Substitutions in a nanobody against a plant leucine-rich repeat protein

A phenylalanine, set among leucines on neighbouring strands and flanked by charged side chains, marks this site on the disease resistance R13L4/SHOC-2-like LRR domain-containing protein of Solanoideae. All structures and outcomes here come from computation, not from experiment.

The target, possibly one domain of the protein: MTKLRSLTVSSESPLDQSIKMESLTKSTKNLEKLKLQVHMKKLPEWFGSLNCLHSLYRFKNFLTEDPFPILGKLPSLAILTLASSAYKNSIVNFPPGGFPKLKLLRILGMENWTTWMPIEKGSMPEIQFLLIADCPRLTSLPDGFNHLTSLDDLTFMDMSLVFAHKLQKRDKWKISHVKEGQIVKEKLNTPHVN

The starting nanobody: QVQLQESGGGLVQAGGSLRLSCAASGSSISFWDVTWYRQAPGKQREWVATMEPVNRKSYASSVEGRFTLSRDNAKNTVYLQMNSLKPEDTAVYYCNLRIFDTEYWGQGTQVTVSS

Predicted complex (target, then binder):
């Protein structure tokens, strides 16, 4: 267990998930990759001690408490994926000076996300790849998005018509630092469904 | 809307080499776990190799040392270089892009290794 470098945790019961997660704390100090598909209200506090963690894949966690202050302090985290209701709150805030080594961020299926708080200069200083998909209530890029000067590839897939319109009409200058050929826009969906 | 096209298959003698290509459109290939699978007639599909984001690579034991993954971001393409080919490498090779339960498949390319 102390040699464990990659772990996948999956459970259908919230109570079982909580007990199993707490019992893993001592065995995870060298963990480099974690795939987490468990229901939880918040990240366990010991996540902040995962100093070797470079890849975190979160799926169907249904978090209601803000995980970003804990995750943003991780010294080695290079890959973060949030998928299929990993976070249920409407607000995403990437903390100032946070995510010092993050290179790839993938956000898929954050159905309640409406508000992207301003990105301060110095946040995510090494980010290279950003994918945002199927976040239907997000309508615009945040102020300070242009601070992500290391960004090479940016992809938006299956976003709302409002988001696509604002990106083209108002927010285009926020992505001028990204190569034009690396930005993918979705076609407008038919307006038959509310 | 992501689409994949495999190419580079063909007929080759044992000991020969082929390079397979998986070209993507609709998304940067660097965002995805890119996996090659193969399926011989009458057999189950088997895992061959995976390129994770930021160039982490892994290989099935049956191909390790003979097959090599690489990527060309300008062409949005992942390659599988296959050296020292054996008749048991004969199969249709498929490219897969995946993030958790979101995935896309190509149509496959035939590799035939004659003895």
């Amino acid at each position: 267990m102390t040699k464990l470098r990659s772990l996948t945790v999956s459970s259908e019961s919230p109570l079982d998930q909580s007990i199993k997660m707490e019992s893993l704390t001592k065995s995870t100090k060298n963990l480099e990759k974690l795939k987490l598909q468990v229901h939880m209200k918040k990240l366990p506090e010991w996540f902040g001690s995962l100093n070797c963690l470079h890849s975190l894949y979160r799926f169907k966690n249904f978090l209601t408490e803000d995980p970003f202050p804990i995750l943003g302090k991780l010294p080695s985290l290079a890959i973060l994926t949030l998928a299929s209701s990993a976070y249920k709150n409407s607000i995403v805030n990437f903390p100032p000076g946070g995510f010092p080594k993050l290179k790839l961020l993938r956000i898929l299926g954050m159905e309640n996300w409406t508000t992207w708080m301003p990105i301060e200069k110095g946040s995510m200083p090494e980010i290279q790849f950003l994918l945002i998909a199927d976040c239907p209530r997000l309508t615009s890029l945040p102020d300070g998005f242009n601070h992500l000067t290391s960004l090479d590839d940016l992809t938006f897939m299956d976003m709302s018509l409002v988001f696509a319109h604002k990106l083209q009409k108002r927010d285009k200058w926020k992505i001028s630092h990204v190569k034009e050929g690396q930005i993918v826009k979705e076609k407008l969906n038919t307006p038959h469904v509310n | 809307q992501v689409q994949l096209q495999e190419s580079g298959g063909g007929l080759v003698q044992a000991g020969g080499s082929l390079r397979l290509s998986c070209a993507a459109s609709g998304s940067s290939i660097s965002f995805w776990d890119v996996t090659w699978y193969r399926q011989a007639p009458g057999k189950q599909r088997e895992w061959v190799a995976t390129m994770e984001p930021v160039n982490r690579k892994s290989y099935a034991s049956s191909v390790e040392g003979r097959f090599t993954l690489s990527r060309d971001n300008a062409k949005n393409t992942v390659y599988l270089q296959m050296n020292s080919l054996k008749p048991e490498d004969t199969a249709v090779y498929y490219c897969n892009l995946r993030i958790f339960d979101t995935e896309y498949w190509g149509q496959g390319t035939q590799v035939t290794v004659s003895s």

Numbering is sequential along each chain and follows no antibody scheme. Each step alters the incumbent, the best design so far, and substitutions always name binder residues.

Step 1 is Ser30Val in CDR1, where the serine rests against target Phe129 and hydrogen-bonds to target Asp153. For binding to the target, the prediction is an improvement on the incumbent. Valine gives up the hydrogen bond but touches both residues, and its nonpolar branch probably suits the aromatic ring better. It is kept.

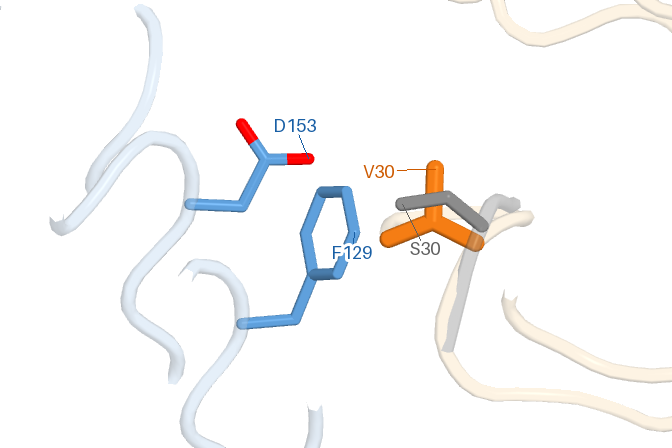
Ser30Val beside target Phe129 and Asp153, with the old side chain gray, the new one orange and target residues blue. Throughout, dashed lines are the polar contacts of just the one model drawn; the discussion ignores those that don't recur across predictions.

Step 2 is Phe31Val + Ile99Asp. Phe31 lies among target Arg106, Phe129, Leu130, Leu131, Asp153 and Thr155, its backbone hydrogen-bonded to Arg106, while Ile99 in CDR3 meets target Leu108. Placed in the incumbent, the pair shifts predicted binding very unfavourably. No reliable binding arrangement emerges, so new contacts cannot be read. Shrinking the ring or putting charge beside a leucine could each be responsible, and both are dropped.

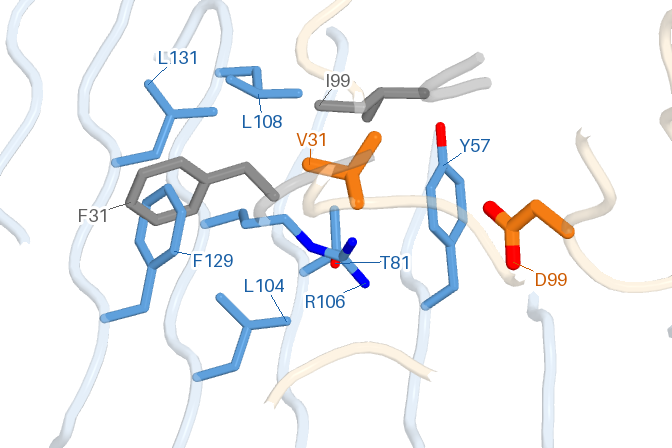
Phe31Val + Ile99Asp, with target Arg106, Leu108, Phe129 and Leu131.

Step 3 is Val54Leu in CDR2, where valine contacts target Ile79 and Phe129. Once it is in the sequence, affinity is expected to be higher. Leucine holds those contacts and also reaches target Ala78 and Lys103, suggesting that the longer side chain fills this largely nonpolar patch more fully. It joins the incumbent.

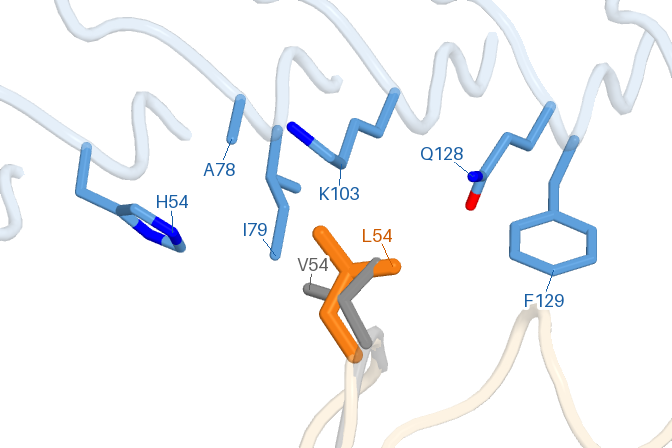
Val54Leu, with target Ala78, Ile79, Lys103 and Phe129.

Step 4 is Gly26Val + Pro53Arg. Gly26 has no lasting target contact, and Pro53 leans on target Leu104. Under this variant, the modelled interaction is essentially unaffected. The binder repositions, with Val26 grazing target Glu186 and binder Ser27 hydrogen-bonding to it. Arg53 retains Leu104 but approaches the like charge of target Arg106, so gains and losses may cancel. The incumbent stays.

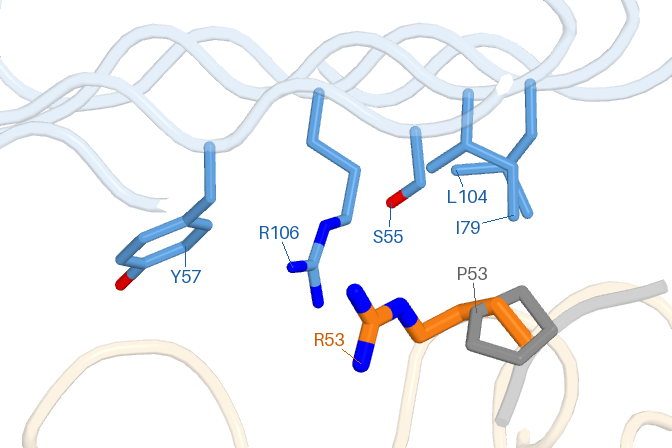
Pro53Arg, with target Leu104 and Arg106.

Step 5 is Leu54Phe + Asp101Pro. Leu54 occupies its patch around target Ile79, and Asp101 in CDR3 touches target Phe59. The prediction is little change from the incumbent. Phe54 trades target Ala78 for Leu104, while Pro101 only brushes target Ser84. The patch seems to accept a ring, with no evident benefit, and neither substitution is kept.

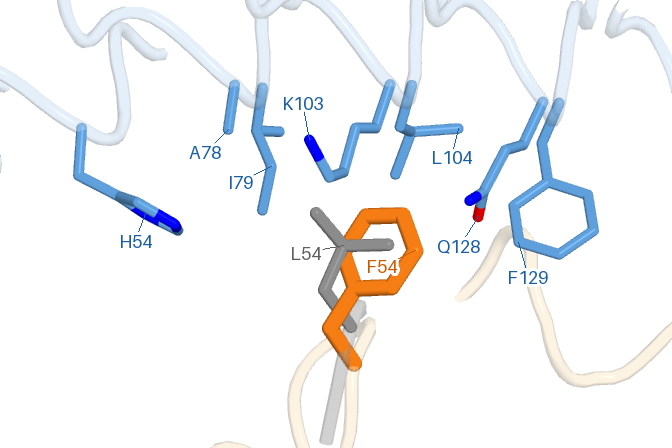
Leu54Phe, with target Ala78, Ile79, Lys103, Leu104 and Phe129.

Step 6 is Glu52Leu, at a CDR2 glutamate that forms a salt bridge with target Lys33. Placed in the incumbent, it shifts computed binding unfavourably. Leucine makes only glancing contact with target Lys33 and Tyr57. A new salt bridge between binder Asp33 and target Arg106 apparently cannot compensate for the lost charge pair, so Glu52 stays.

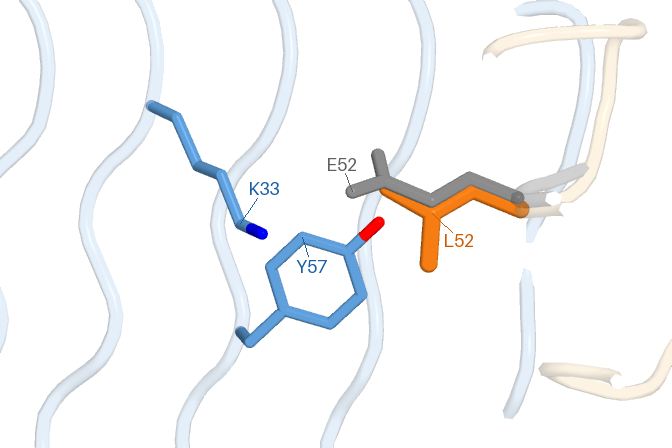
Glu52Leu, with target Lys33 and Tyr57.

Step 7 is Ser28Arg + Asp101Glu. Ser28 hydrogen-bonds to target Asp153, and Asp101 sits against target Phe59. With both in the sequence, predicted affinity is higher. Arg28 forms a salt bridge with Asp153 and extends to target Glu180 and Gln182, while Glu101 still meets Phe59. A positive charge in this acidic corner is a plausible reason, though the step does not isolate it. Both carry forward.

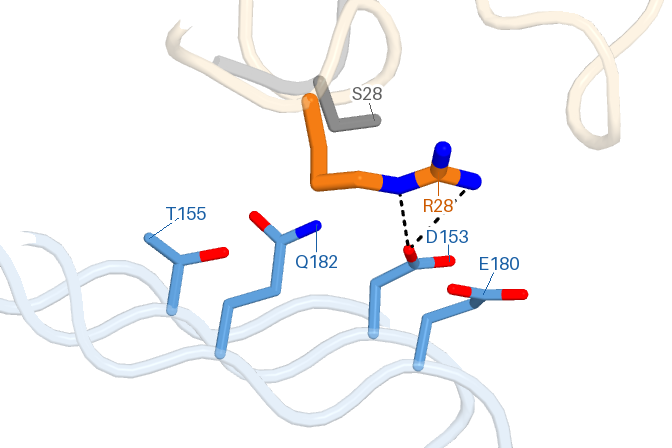
Ser28Arg, with target Asp153, Glu180 and Gln182.

Step 8 is Glu101Leu, replacing the glutamate beside target Phe59. Under this variant, interaction with the target is expected to be about the same. Leucine keeps Phe59 and adds target Pro191, which suggests that neither the charge nor extra nonpolar contact matters much here. Glu101 remains.

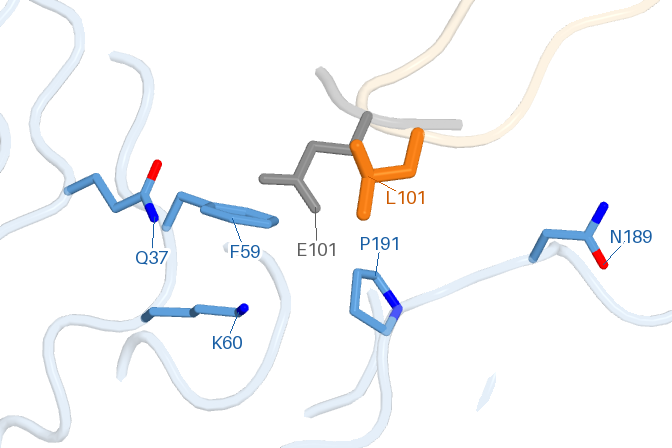
Glu101Leu, with target Phe59 and Pro191.

Step 9 is Ile99Asn + Phe100Lys. Ile99 skims target Arg106, Leu108 and Leu131, while Phe100 covers target Tyr57, Phe59, Thr81 and Ala83. The prediction is a large regression from the incumbent. The binder settles differently: Asn99 just reaches Arg106, and Lys100 lies against target Tyr57 and Lys35, with a backbone hydrogen bond to the latter. Lost nonpolar cover and neighbouring positive charges are likely costs. The pair is discarded.

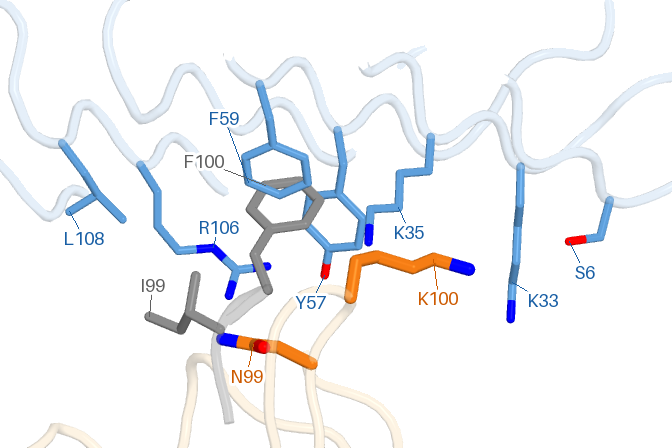
Ile99Asn + Phe100Lys, with target Lys35, Tyr57, Phe59 and Arg106.

Step 10 is Phe100Leu + Glu103Asp. Phe100 covers the same surface around target Tyr57 and Phe59, and binder Glu103 has no persistent partner. Placed in the incumbent, the pair shifts predicted binding favourably. Leu100 meets target Ala83, Leu108, Thr190 and Pro191, binder Trp32 gains target Arg106, and Asp103 stays clear of the target. A smaller nonpolar residue may seat the loops better, although credit cannot be divided. Both are kept.

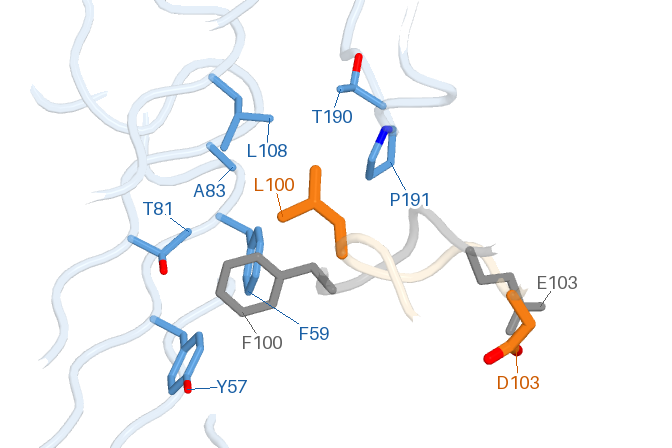
Phe100Leu + Glu103Asp, with target Ala83, Leu108, Thr190 and Pro191.

Step 11 is Phe31Lys + Leu100Glu. Phe31 lies along target Phe129, Leu130 and Leu131, and Leu100 beside target Ala83 and Leu108. Once both are in the sequence, modelled affinity is much lower. In an altered orientation, Lys31 hydrogen-bonds to target Arg106 and Thr155 but loses the ring's nonpolar contacts, and Glu100 faces target Phe59, Thr81 and Ala83. Each charge lacks an opposite partner, probably making it costly to bury. Neither is retained.

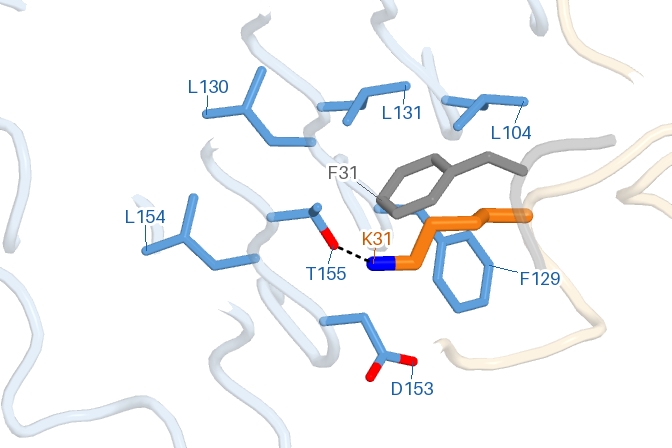
Phe31Lys, with target Phe129, Leu130, Leu131 and Thr155.

Step 12 is Arg28Ala + Tyr104Phe. Arg28 pairs with target Asp153 and touches target Thr155 and Gln182, while binder Tyr104 hydrogen-bonds to target Asn189. Under this variant, the computed interaction is disfavoured. Ala28 is left with a faint touch on Thr155, and Phe104, lacking the hydroxyl, loses hold of the target. Either polar loss could account for the decline, and the incumbent stands.

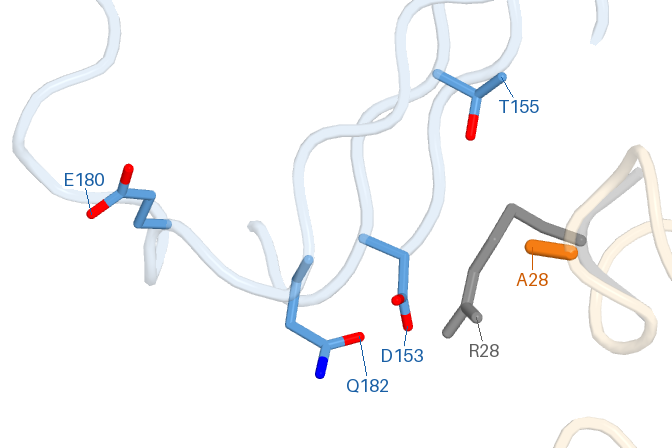
Arg28Ala, with target Asp153, Thr155 and Gln182.

Step 13 is Phe31Leu + Leu54Glu. Phe31 spans the strands from target Arg106 to Thr155, and Leu54 contacts target Ile79, Lys103 and Phe129. The prediction is a severe regression from the incumbent. The binder moves, leaving Leu31 with only target Phe129, Leu131 and the backbone bond to Arg106, and Glu54 with only Lys103. Reduced nonpolar contact at either position may be the cause, and both are dropped.

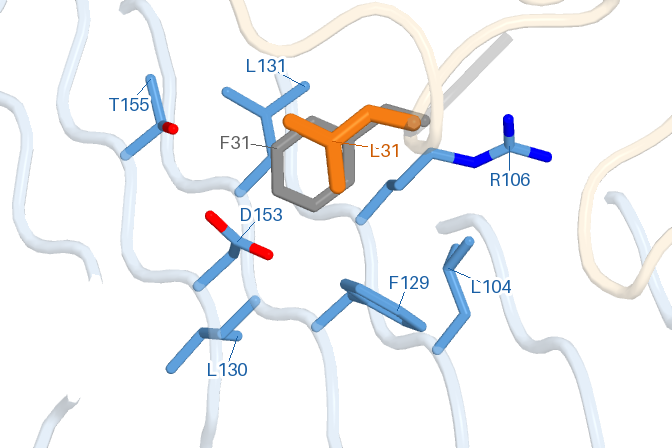
Phe31Leu, with target Arg106, Phe129 and Leu131.

Step 14 is Pro53Asp, at the proline resting on target Leu104. Placed in the incumbent, it leaves predicted binding about where it was. Asp53 forms a salt bridge with target Lys33 and a hydrogen bond with target Tyr57, but the binder tilts and CDR1 loses some contact with target Arg106 and Thr155. The new bonds seem only to offset the losses, so proline stays.

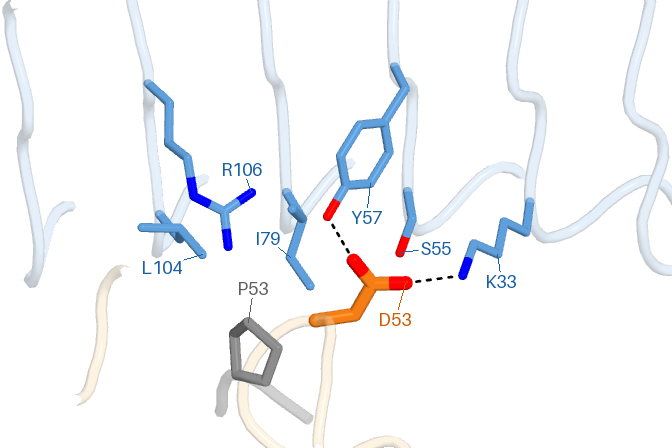
Pro53Asp, with target Lys33, Tyr57 and Leu104.

Step 15 is Ile29Val + Asp33Asn, at CDR1 positions without consistent target contact. Once they are in the sequence, affinity is expected to be higher. Neither new residue engages the target, although binder Glu101 gains a hydrogen bond to target Tyr57 and contact with target Phe59. Direct contacts do not explain the result, which may reflect loop shape or overall charge. Both carry forward.

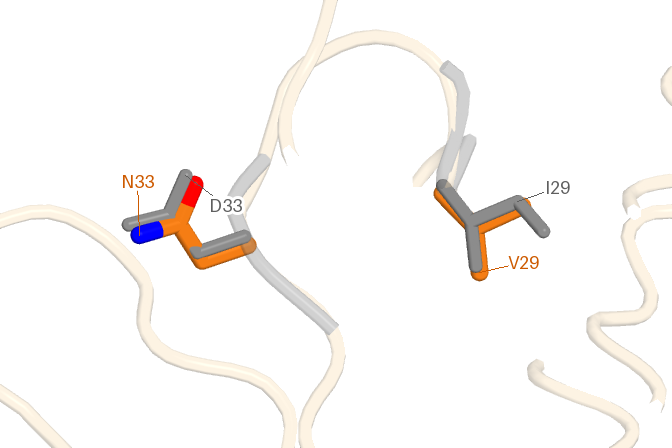
Ile29Val + Asp33Asn, with no target residue near enough to draw.

Step 16 is Glu101Asp. The glutamate now has a salt bridge to target Lys35 alongside its Tyr57 and Phe59 contacts. Under this variant, the modelled interaction is largely unaffected. The shorter aspartate keeps only the salt bridge, suggesting that the other contacts add little and that Arg28 was the likelier contributor in step 7. Glu101 stays.

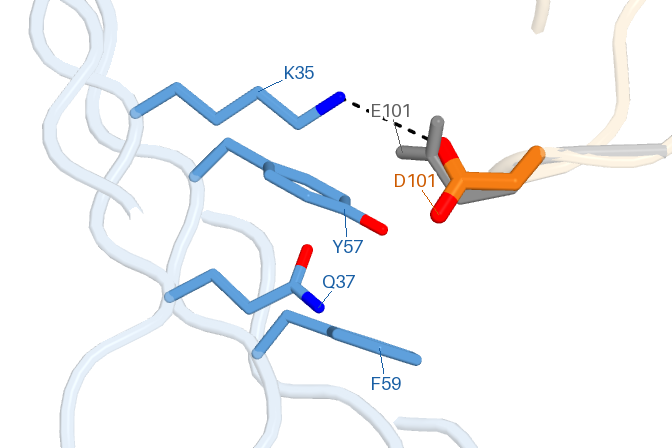
Glu101Asp, with target Lys35, Tyr57 and Phe59.

The best design overall is the incumbent from step 15, carrying Ser28Arg + Ile29Val + Ser30Val + Asp33Asn + Val54Leu + Phe100Leu + Asp101Glu + Glu103Asp. It is predicted to bind far better than the start, with a confidently modelled interface.

Its sequence: QVQLQESGGGLVQAGGSLRLSCAASGSRVVFWNVTWYRQAPGKQREWVATMEPLNRKSYASSVEGRFTLSRDNAKNTVYLQMNSLKPEDTAVYYCNLRILETDYWGQGTQVTVSS

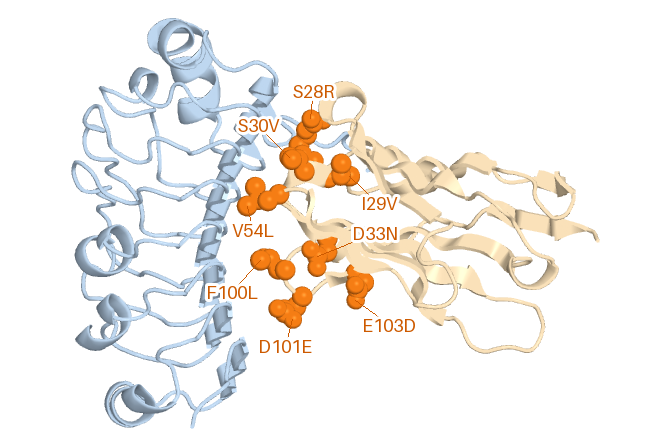
The whole final complex, with the target pale blue, the binder pale orange and side chains that differ from the start as orange spheres.

The predictions favour a nonpolar centre with matched charges at its edges. Around target Phe129, the binder does best with valine at 30, phenylalanine at 31 and leucine at 54, which also covers target Ile79. Every variant lacking Phe31 fares far worse in the models, though each carries a second substitution. Position 100 suits a nonpolar side chain, with leucine near target Ala83 and Leu108 in the best design.

At the edges, the predictions favour Glu52 opposite target Lys33 and, less cleanly isolated, Arg28 opposite target Asp153 and Tyr104 near target Asn189. Binder positions 53 and 101 appear tolerant, and extra contacts there bring no clear gain. The models argue against breaking the Glu52 salt bridge and, from paired substitutions only, against shrinking Phe31, making Ile99 polar or placing charge at 31, 54 or 100.